The target is a PPOX class F420-dependent oxidoreductase from Actinomycetes.

Target sequence: MSGLPRELRDLIASGPMAHLSTINADGSPQVTVVWIGLDGDDLVSGHMSWLAKLRNIERDPRVVLSFDAPRVPGVFLNEYAALRARAAVQPSDDAWNLLNRLAKVYMSPDAEFPAPKGPGYVVRYSVERIGGVGPWASTSN

Starting minibinder sequence: MDDPADRQELIEALESQLEALRREGGKATPEQEAFWFRAFYVAGRNEDDEAAYWIFEATRLLLPGNGTEEEREWYVAQIEGVLARVRS

Backbone model:
């Protein structure tokens, strides 16, 4: 049995707008949007630049990823995932390739990531707790 | 934002999104989709989280069609705010 419920894996694969929360040096939160993908039971993101969110993760690996399921007409409360995870950053020659694969999901199947190739960073998220509202959560809300 | 080329690209993307949001029945073309996702990346590498968020949100609204009139008006207000800040 894989560690992630099927419905959550399907949601991640659908290209949701993911909000990544990291911890700043002063303990305050930072929230940014990222493209996410799956690699086994881990989530991954690619980055072509060294950013504050990556410095935050390097200092403190505790993160939250959240994202909505597609809106269902006539349903007042939208389902969403809230994932507590630990993140690790590594320099990677595959960051652009990851982003290009995600472009096929977030943009269109024929899309190419619209930035120059080059070295970058991959962040790997090991999910520790699955929350939110939906079939992936332990209790329905 | 200090990079003049990046700043100009964000301005043009935001202006393009406003035009699409305001046009009745507006929907992203393939060329606009590519342009706007590049602008999202540009905003991100400049750590302009507000621009990144609203460019992404507006792109997502415009991909399948441009929502209800009320939704479009709300997005227009947000994009106008970001544009005014980026221009300043």
């Amino acid at each position: 049995m894989s560690g992630l419920p099927r419905e959550l894996r399907d949601l991640i694969a659908s290209g949701p707008m993911a909000h990544l929360s990291t911890i700043n040096a002063d303990g305050s939160p930072q929230v940014t949007v990222v493209w996410i993908g799956l690699d086994g039971d881990d989530l991954v993101s690619g980055h072509m630049s060294w950013l504050a969110k990556l410095r935050n993760i390097e200092r403190d690996p505790r993160v939250v990823l959240s994202f909505d399921a597609p809106r269902v007409p006539g349903v007042f409360l939208n389902e969403y995932a809230a994932l507590r995870a630990r993140a690790a950053v590594q320099p990677s020659d595959d960051a652009w390739n990851l982003l290009n694969r995600l472009a096929k999901v977030y943009m269109s199947p024929d899309a190419e990531f619209p930035a120059p190739k080059g070295p970058g960073y991959v962040v790997r998220y090991s999910v520790e707790r699955i929350g939110g509202v939906g079939p992936w959560a332990s209790t329905s809300n | 934002m200090d990079d003049p080329a990046d700043r100009q690209e964000l301005i043009e993307a935001l202006e393009s999104q406003l035009e699409a949001l305001r046009r009745e029945g507006g929907k992203a073309t393939p060329e606009q989709e590519a342009f706007w996702f590049r602008a999202f990346y540009v905003a991100g590498r400049n750590e302009d989280d507000e621009a990144a968020y609203w460019i992404f949100e507006a792109t997502r609204l415009l991909l399948p069609g441009n929502g209800t009139e009320e939704e479009r008006e709300w997005y227009v207000a947000q994009i106008e705010g970001v544009l005014a800040r980026v221009r300043s």

All structures and outcomes described here are computed predictions, and none has been measured in an experiment.

## Candidate 1

The binder edits are glutamate 47 to glycine and arginine 60 to tyrosine, and their predicted outcome for target engagement is a large loss against the starting sequence, the initial working design. Glu47, in a loop, normally rests against target Leu51 and hydrogen-bonds to the backbone of Ala52, while Arg60 in helix 3 only grazes target Met17. The candidate has no reliable bound arrangement, so its new contacts are unknown.

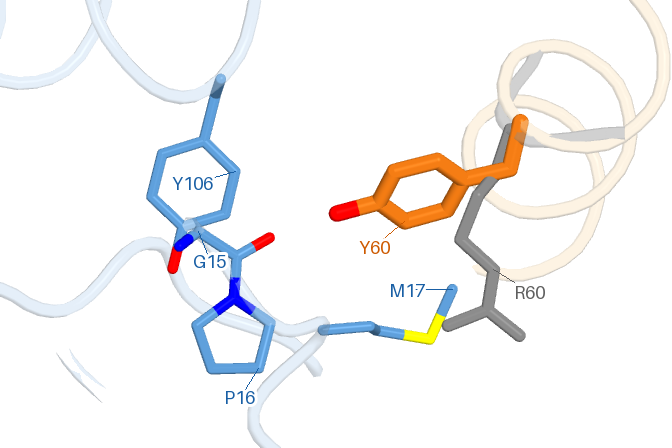
Arginine 60 to tyrosine, overlaid on the earlier pose, with the old side chain gray, the new one orange, and target Gly15, Pro16, Met17 and Tyr106 blue. The close-ups each come from a single predicted structure, whose polar contacts are dashed; the text goes by what most predictions agree on, which may be fewer bonds.

## Candidate 2

With glutamate 47 to histidine and phenylalanine 56 to leucine, predicted binding trails far behind that of the working design. Phe56, in helix 3, lies against target Met17, Trp35 and Tyr106. Leucine may cover them less well, or histidine may disturb the loop contact, but the candidate cannot be placed with enough certainty to tell.

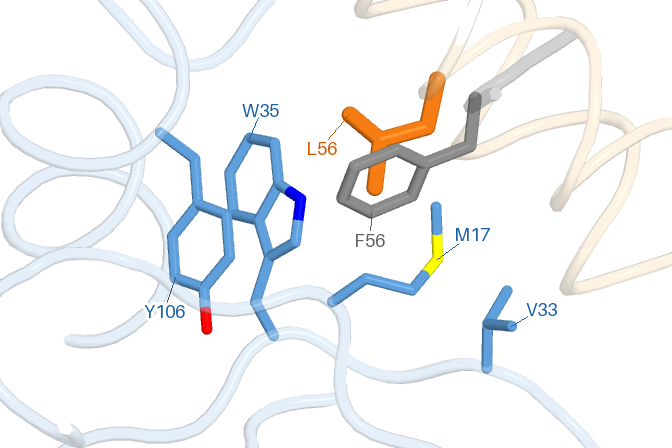
Phenylalanine 56 to leucine, beside target Met17, Val33, Trp35 and Tyr106.

## Candidate 3

Changing phenylalanine 37 to tyrosine and arginine 60 to glutamine produces much looser predicted binding. Phe37, in helix 2, sits among target Trp35, Tyr106 and Met107, where an added hydroxyl could be costly to bury. Glutamine also removes a positive charge, and no dependable complex emerges to distinguish these effects.

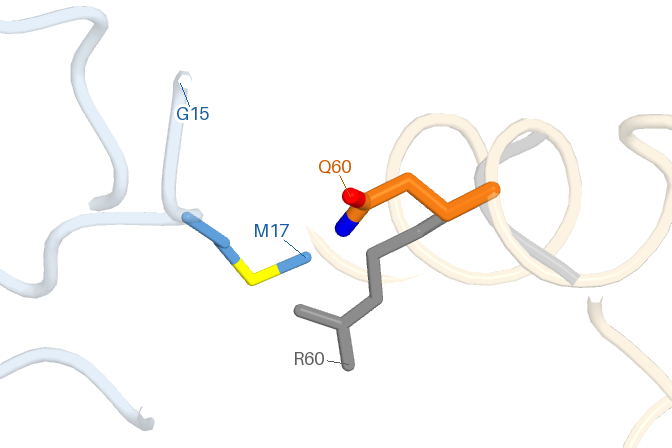
Arginine 60 to glutamine, overlaid on the earlier pose near target Gly15 and Met17.

## Candidate 4

Once arginine 45 is changed to glutamate and tyrosine 53 to phenylalanine, the binder is expected to hold the target more loosely. In helix 2, Arg45 merely brushes target Ser49 and Leu51, whereas Glu45 hydrogen-bonds to Ser49. In helix 3, Phe53 retains tyrosine's contacts with target Met17, His19 and Val33. The contacts do not explain the loss, which could reflect the reversed charge or the missing hydroxyl.

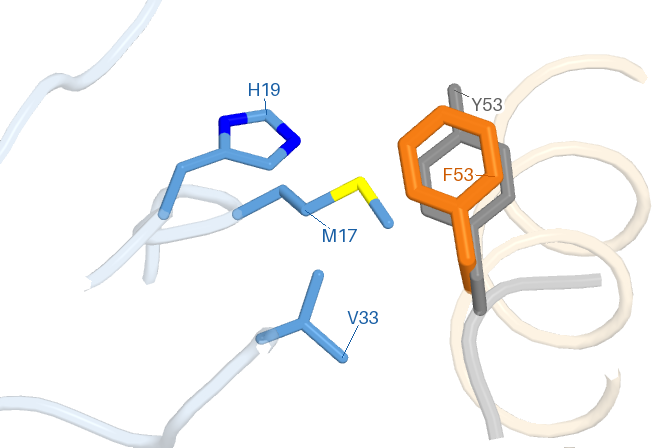
Tyrosine 53 to phenylalanine, beside target Met17, His19 and Val33.

## Candidate 5

With alanine 34 to serine and phenylalanine 40 to arginine in place, the modelled binder falls far short of the working design. Both sit in helix 2, where Ala34 lightly touches target Met107 and Pro114, and Phe40 covers target Val33 and Trp35. Polar replacements plausibly suit these nonpolar neighbors poorly, although the candidate's position on the target is unresolved.

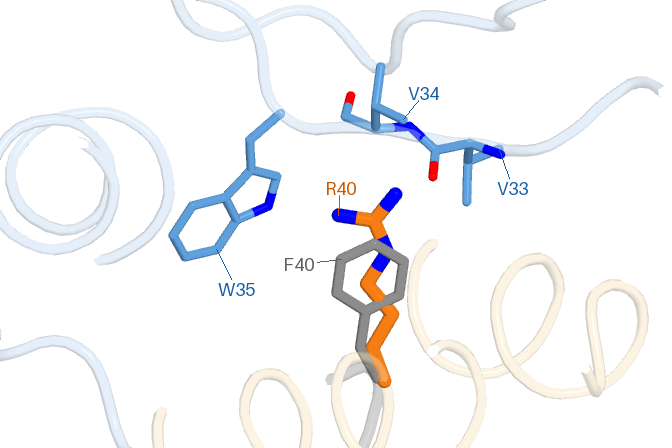
Phenylalanine 40 to arginine, overlaid on the earlier pose near target Val33, Val34 and Trp35.

## Candidate 6

The predicted outcome of glutamate 33 to phenylalanine and arginine 45 to asparagine, both in helix 2, is a large loss. Glu33 leans on target Met107, and Arg45 makes only marginal contact. An aromatic ring might seem a good partner for methionine, yet this pair of edits yields no credible binding geometry.

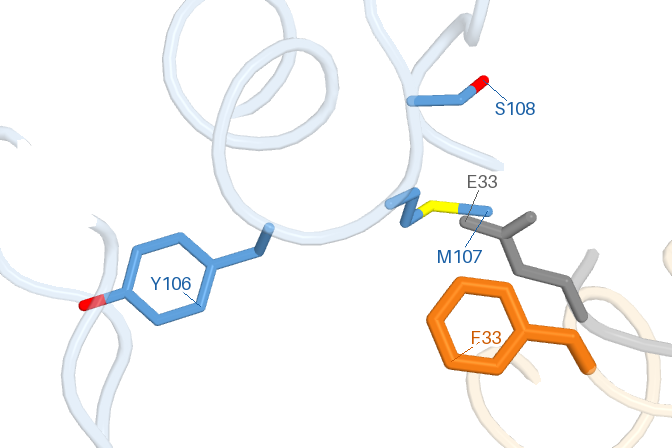
Glutamate 33 to phenylalanine, beside target Tyr106, Met107 and Ser108.

## Candidate 7

With arginine 45 to serine and aspartate 49 to glutamine, computed binding lags far behind that of the working design. Asp49, in helix 3, rests on target Thr32, and the longer, neutral glutamine may fit there less well. Serine removes another charge at the same time, and without a trustworthy complex the cause stays open.

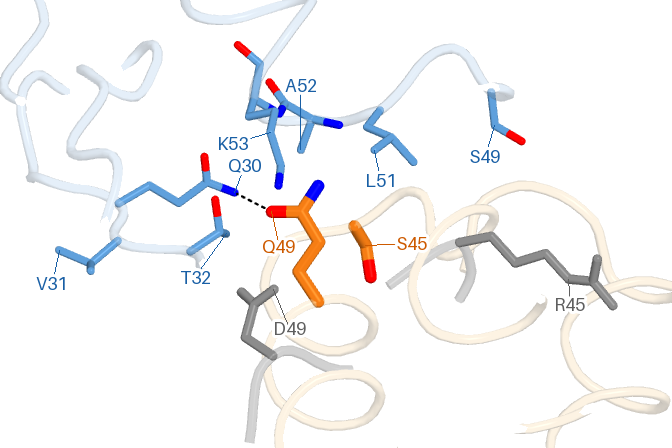
Aspartate 49 to glutamine and arginine 45 to serine, with target residues including Thr32, Ser49, Leu51 and Lys53.

## Candidate 8

Changing arginine 38 to tryptophan and phenylalanine 56 to asparagine produces tighter predicted binding, and both edits enter the working design. In helix 2, Trp38 keeps arginine's packing against target Pro114 but gives up the hydrogen bond to its backbone. Asn56 trades phenylalanine's packing against target Met17, Trp35 and Tyr106 for a hydrogen bond to Trp35 and contact with Met107.

Elsewhere, binder Glu33 gains a hydrogen bond to target Ser108, and Phe37 reaches target Ala103 and Ala111. Binder Phe40, Tyr53 and Glu57 lose packing with target Val33, His19 and Met17, respectively. Aromatic rings pair well with proline, and an amide can accept a hydrogen bond from tryptophan, so either edit could contribute.

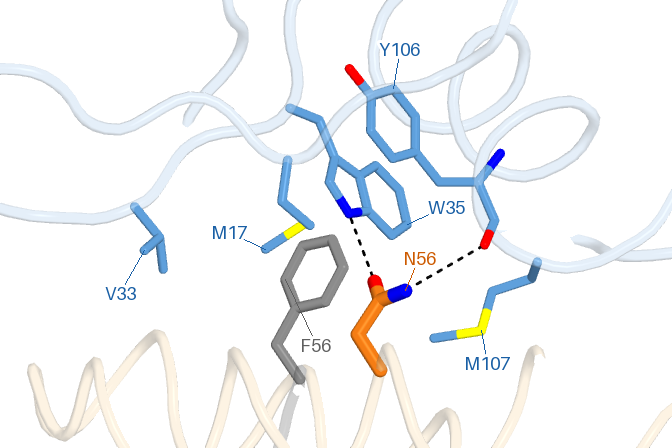
Phenylalanine 56 to asparagine, among target Met17, Val33, Trp35, Tyr106 and Met107.

## Candidate 9

Once phenylalanine 37 is changed to methionine and glutamate 47 to methionine, the binder is predicted to bind far more loosely than the new working design. Phe37 now touches target Trp35, Ala103, Met107, Ala111, Phe113 and Pro114, and a flexible chain may replace it poorly. The candidate's own contacts are uncertain. As in candidates 1 and 2, the loss accompanies removal of Glu47, though always with a second edit.

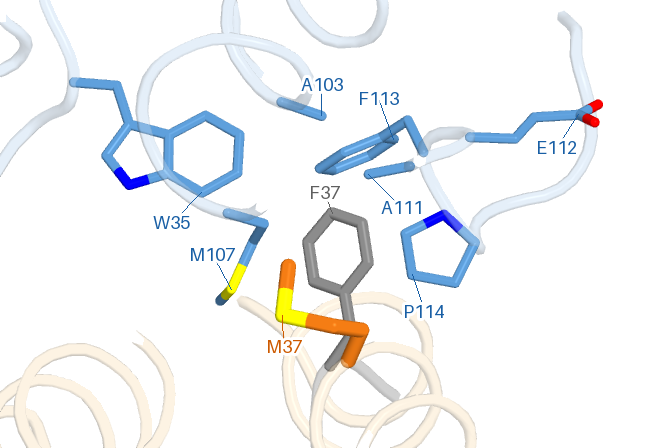
Phenylalanine 37 to methionine, overlaid on the earlier pose among target residues including Trp35, Met107 and Pro114.

## Candidate 10

With proline 64 to alanine and tryptophan 74 to phenylalanine in place, the modelled binder appears roughly to match the working design. Position 64 lies in a loop and position 74 in helix 4. Neither has lasting contact with the target before or after, which fits the neutral result, and the edits are not retained.

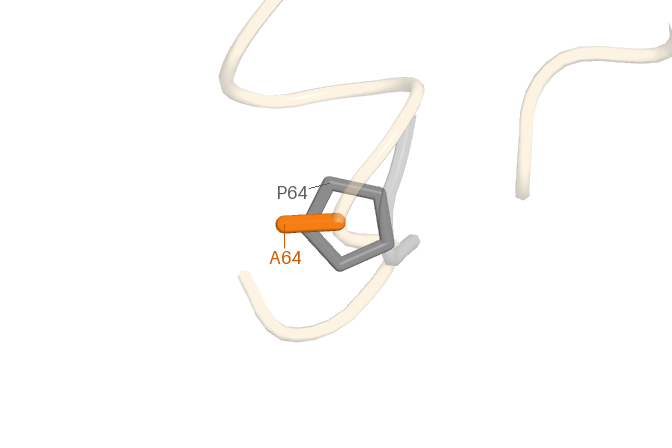
Proline 64 to alanine, with no target residue close enough to be drawn.

## Candidate 11

For phenylalanine 40 to leucine and aspartate 49 to glutamate, the computed outcome is a large loss of engagement. In the working design, Phe40 meets target Trp35 and Met107, while Asp49 lies against target Thr32 and Val33 and hydrogen-bonds to the Val33 backbone. Both edits preserve chemical class, yet no convincing complex results, suggesting that shape or reach matters at one or both positions.

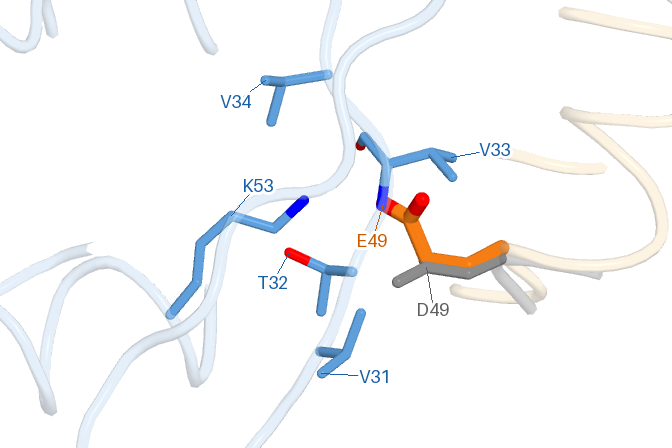
Aspartate 49 to glutamate, overlaid on the earlier pose near target residues including Thr32, Val33 and Lys53.

## Candidate 12

With glycine 44 to isoleucine, predicted binding surpasses that of the working design, and the edit is kept. Gly44, in helix 2, skims target Leu51, and Ile44 only lightly touches both Leu51 and Val33. Binder Phe37 adds contact with target Glu112, and Tyr53 regains target His19. With so little direct contact, the benefit may come from steadying the helix by replacing flexible glycine, or from subtly reseating the binder.

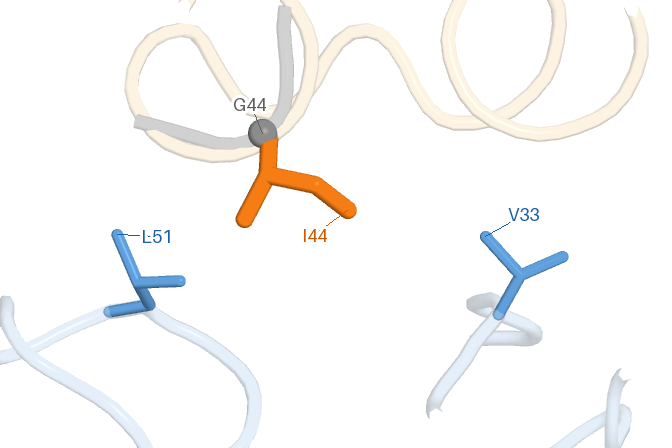
Glycine 44 to isoleucine, beside target Val33 and Leu51.

## Candidate 13

Changing phenylalanine 37 to leucine and glycine 67 to alanine produces much tighter predicted binding, and both edits are carried forward. Leu37 keeps target Trp35, Met107 and Pro114 while releasing Ala103, Ala111, Glu112 and Phe113. Loop position 67 has no persistent target contact in either form.

Binder Glu33 gains a hydrogen bond to the backbone of target Ser108, Phe40 exchanges target Met107 for Met17, and Arg60 settles against target Gly15. The smaller leucine may let its neighbors seat better, and alanine may restrain the loop, but neither edit is tested alone.

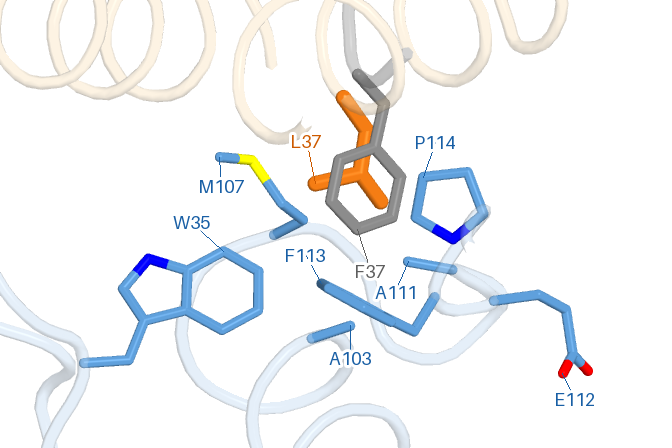
Phenylalanine 37 to leucine, among target residues including Trp35, Met107, Phe113 and Pro114.

## Candidate 14

Once arginine 60 is changed to tryptophan, the binder is expected to bind far more loosely. Arg60 by now hydrogen-bonds to the backbones of target Ser14, Gly15 and Tyr106 and lies against Gly15, Tyr106 and Met107. Trp60 scarcely reaches Tyr106, and binder Glu33 loses its bond to the backbone of target Ser108. The likely reason is that arginine can donate hydrogen bonds to several carbonyls at once, which a bulky indole cannot.

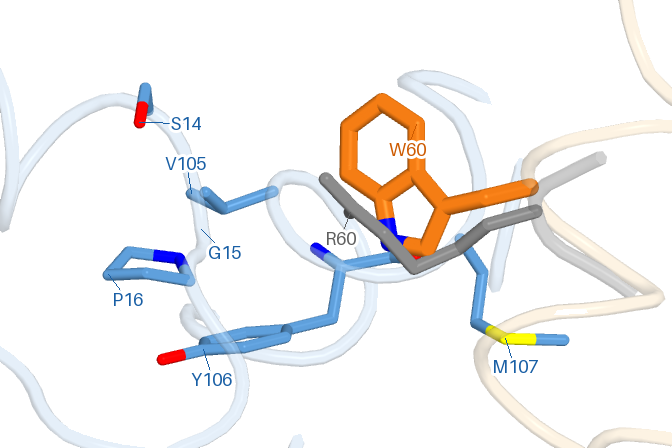
Arginine 60 to tryptophan, near target residues including Ser14, Gly15, Tyr106 and Met107.

## Candidate 15

With glutamate 57 to arginine in place, the binder is predicted to underperform the working design. Glu57, in helix 3, only brushes target Met17, and Arg57 makes no sustained contact. However, binder Arg60, one helical turn away, loses its packing against target Gly15 and Met107. Glutamate may help orient that arginine, whereas a second positive charge could repel it.

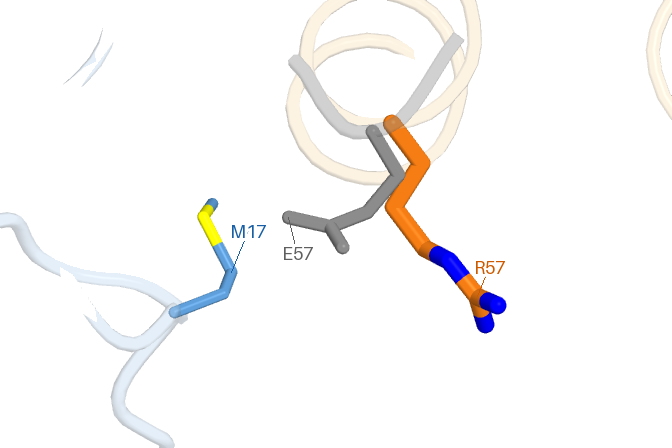
Glutamate 57 to arginine, near target Met17.

## Candidate 16

The predicted outcome of tryptophan 38 to arginine and tyrosine 41 to valine is essentially no change, so the working design stands. Either residue at position 38 rests on target Pro114. Also in helix 2, Tyr41 contacts target Phe113 and Ala115, while Val41 contacts Phe113 and Pro114. This target loop seems to accept several kinds of packing partner, although the two edits could offset each other.

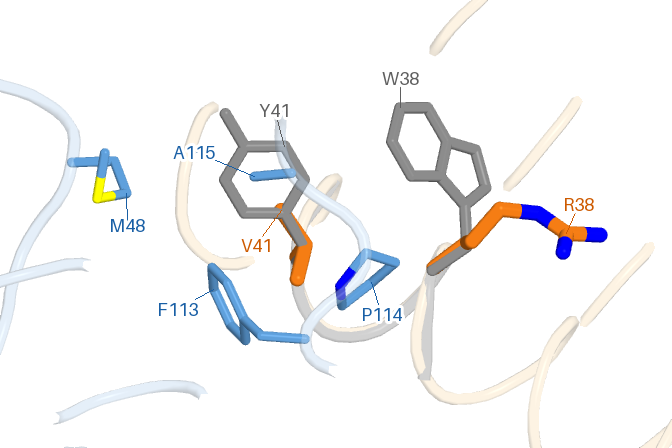
Tyrosine 41 to valine and tryptophan 38 to arginine, beside target Met48, Phe113, Pro114 and Ala115.

## What the target favors

The best design is candidate 13, predicted to bind far better than the start. It carries arginine 38 to tryptophan, phenylalanine 56 to asparagine, glycine 44 to isoleucine, phenylalanine 37 to leucine and glycine 67 to alanine.

Final sequence: MDDPADRQELIEALESQLEALRREGGKATPEQEAFWLWAFYVAIRNEDDEAAYWINEATRLLLPGNATEEEREWYVAQIEGVLARVRS

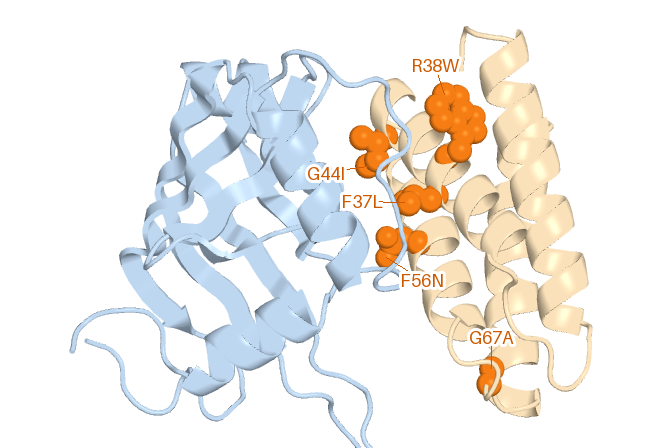
The whole final complex, with the target pale blue, the binder pale orange and side chains that differ from the start as orange spheres.

The predictions favor a nonpolar center on binder helices 2 and 3. A compact leucine at 37 meets target Trp35, Met107 and Pro114, aromatic Phe40 covers target Met17 and Trp35, and Tyr53 lies against target Met17, His19 and Val33. Isoleucine is preferred to glycine at 44, while positions 38 and 41 appear more permissive.

Around this center, the models favor polar side chains that often bond to the target's backbone. Binder Glu33 pairs with target Ser108, Glu47 with Ala52, Asp49 with Val33, and Asn56 with Trp35. The clearest evidence supports arginine at 60, bridging target Ser14, Gly15 and Tyr106, with glutamate nearby at binder position 57.

The predictions argue against tryptophan at 60 and arginine at 57. Less certainly, because those edits come in pairs, they discourage replacing Glu33, Phe40, Arg45, Glu47 or Asp49, or placing tyrosine or methionine at 37.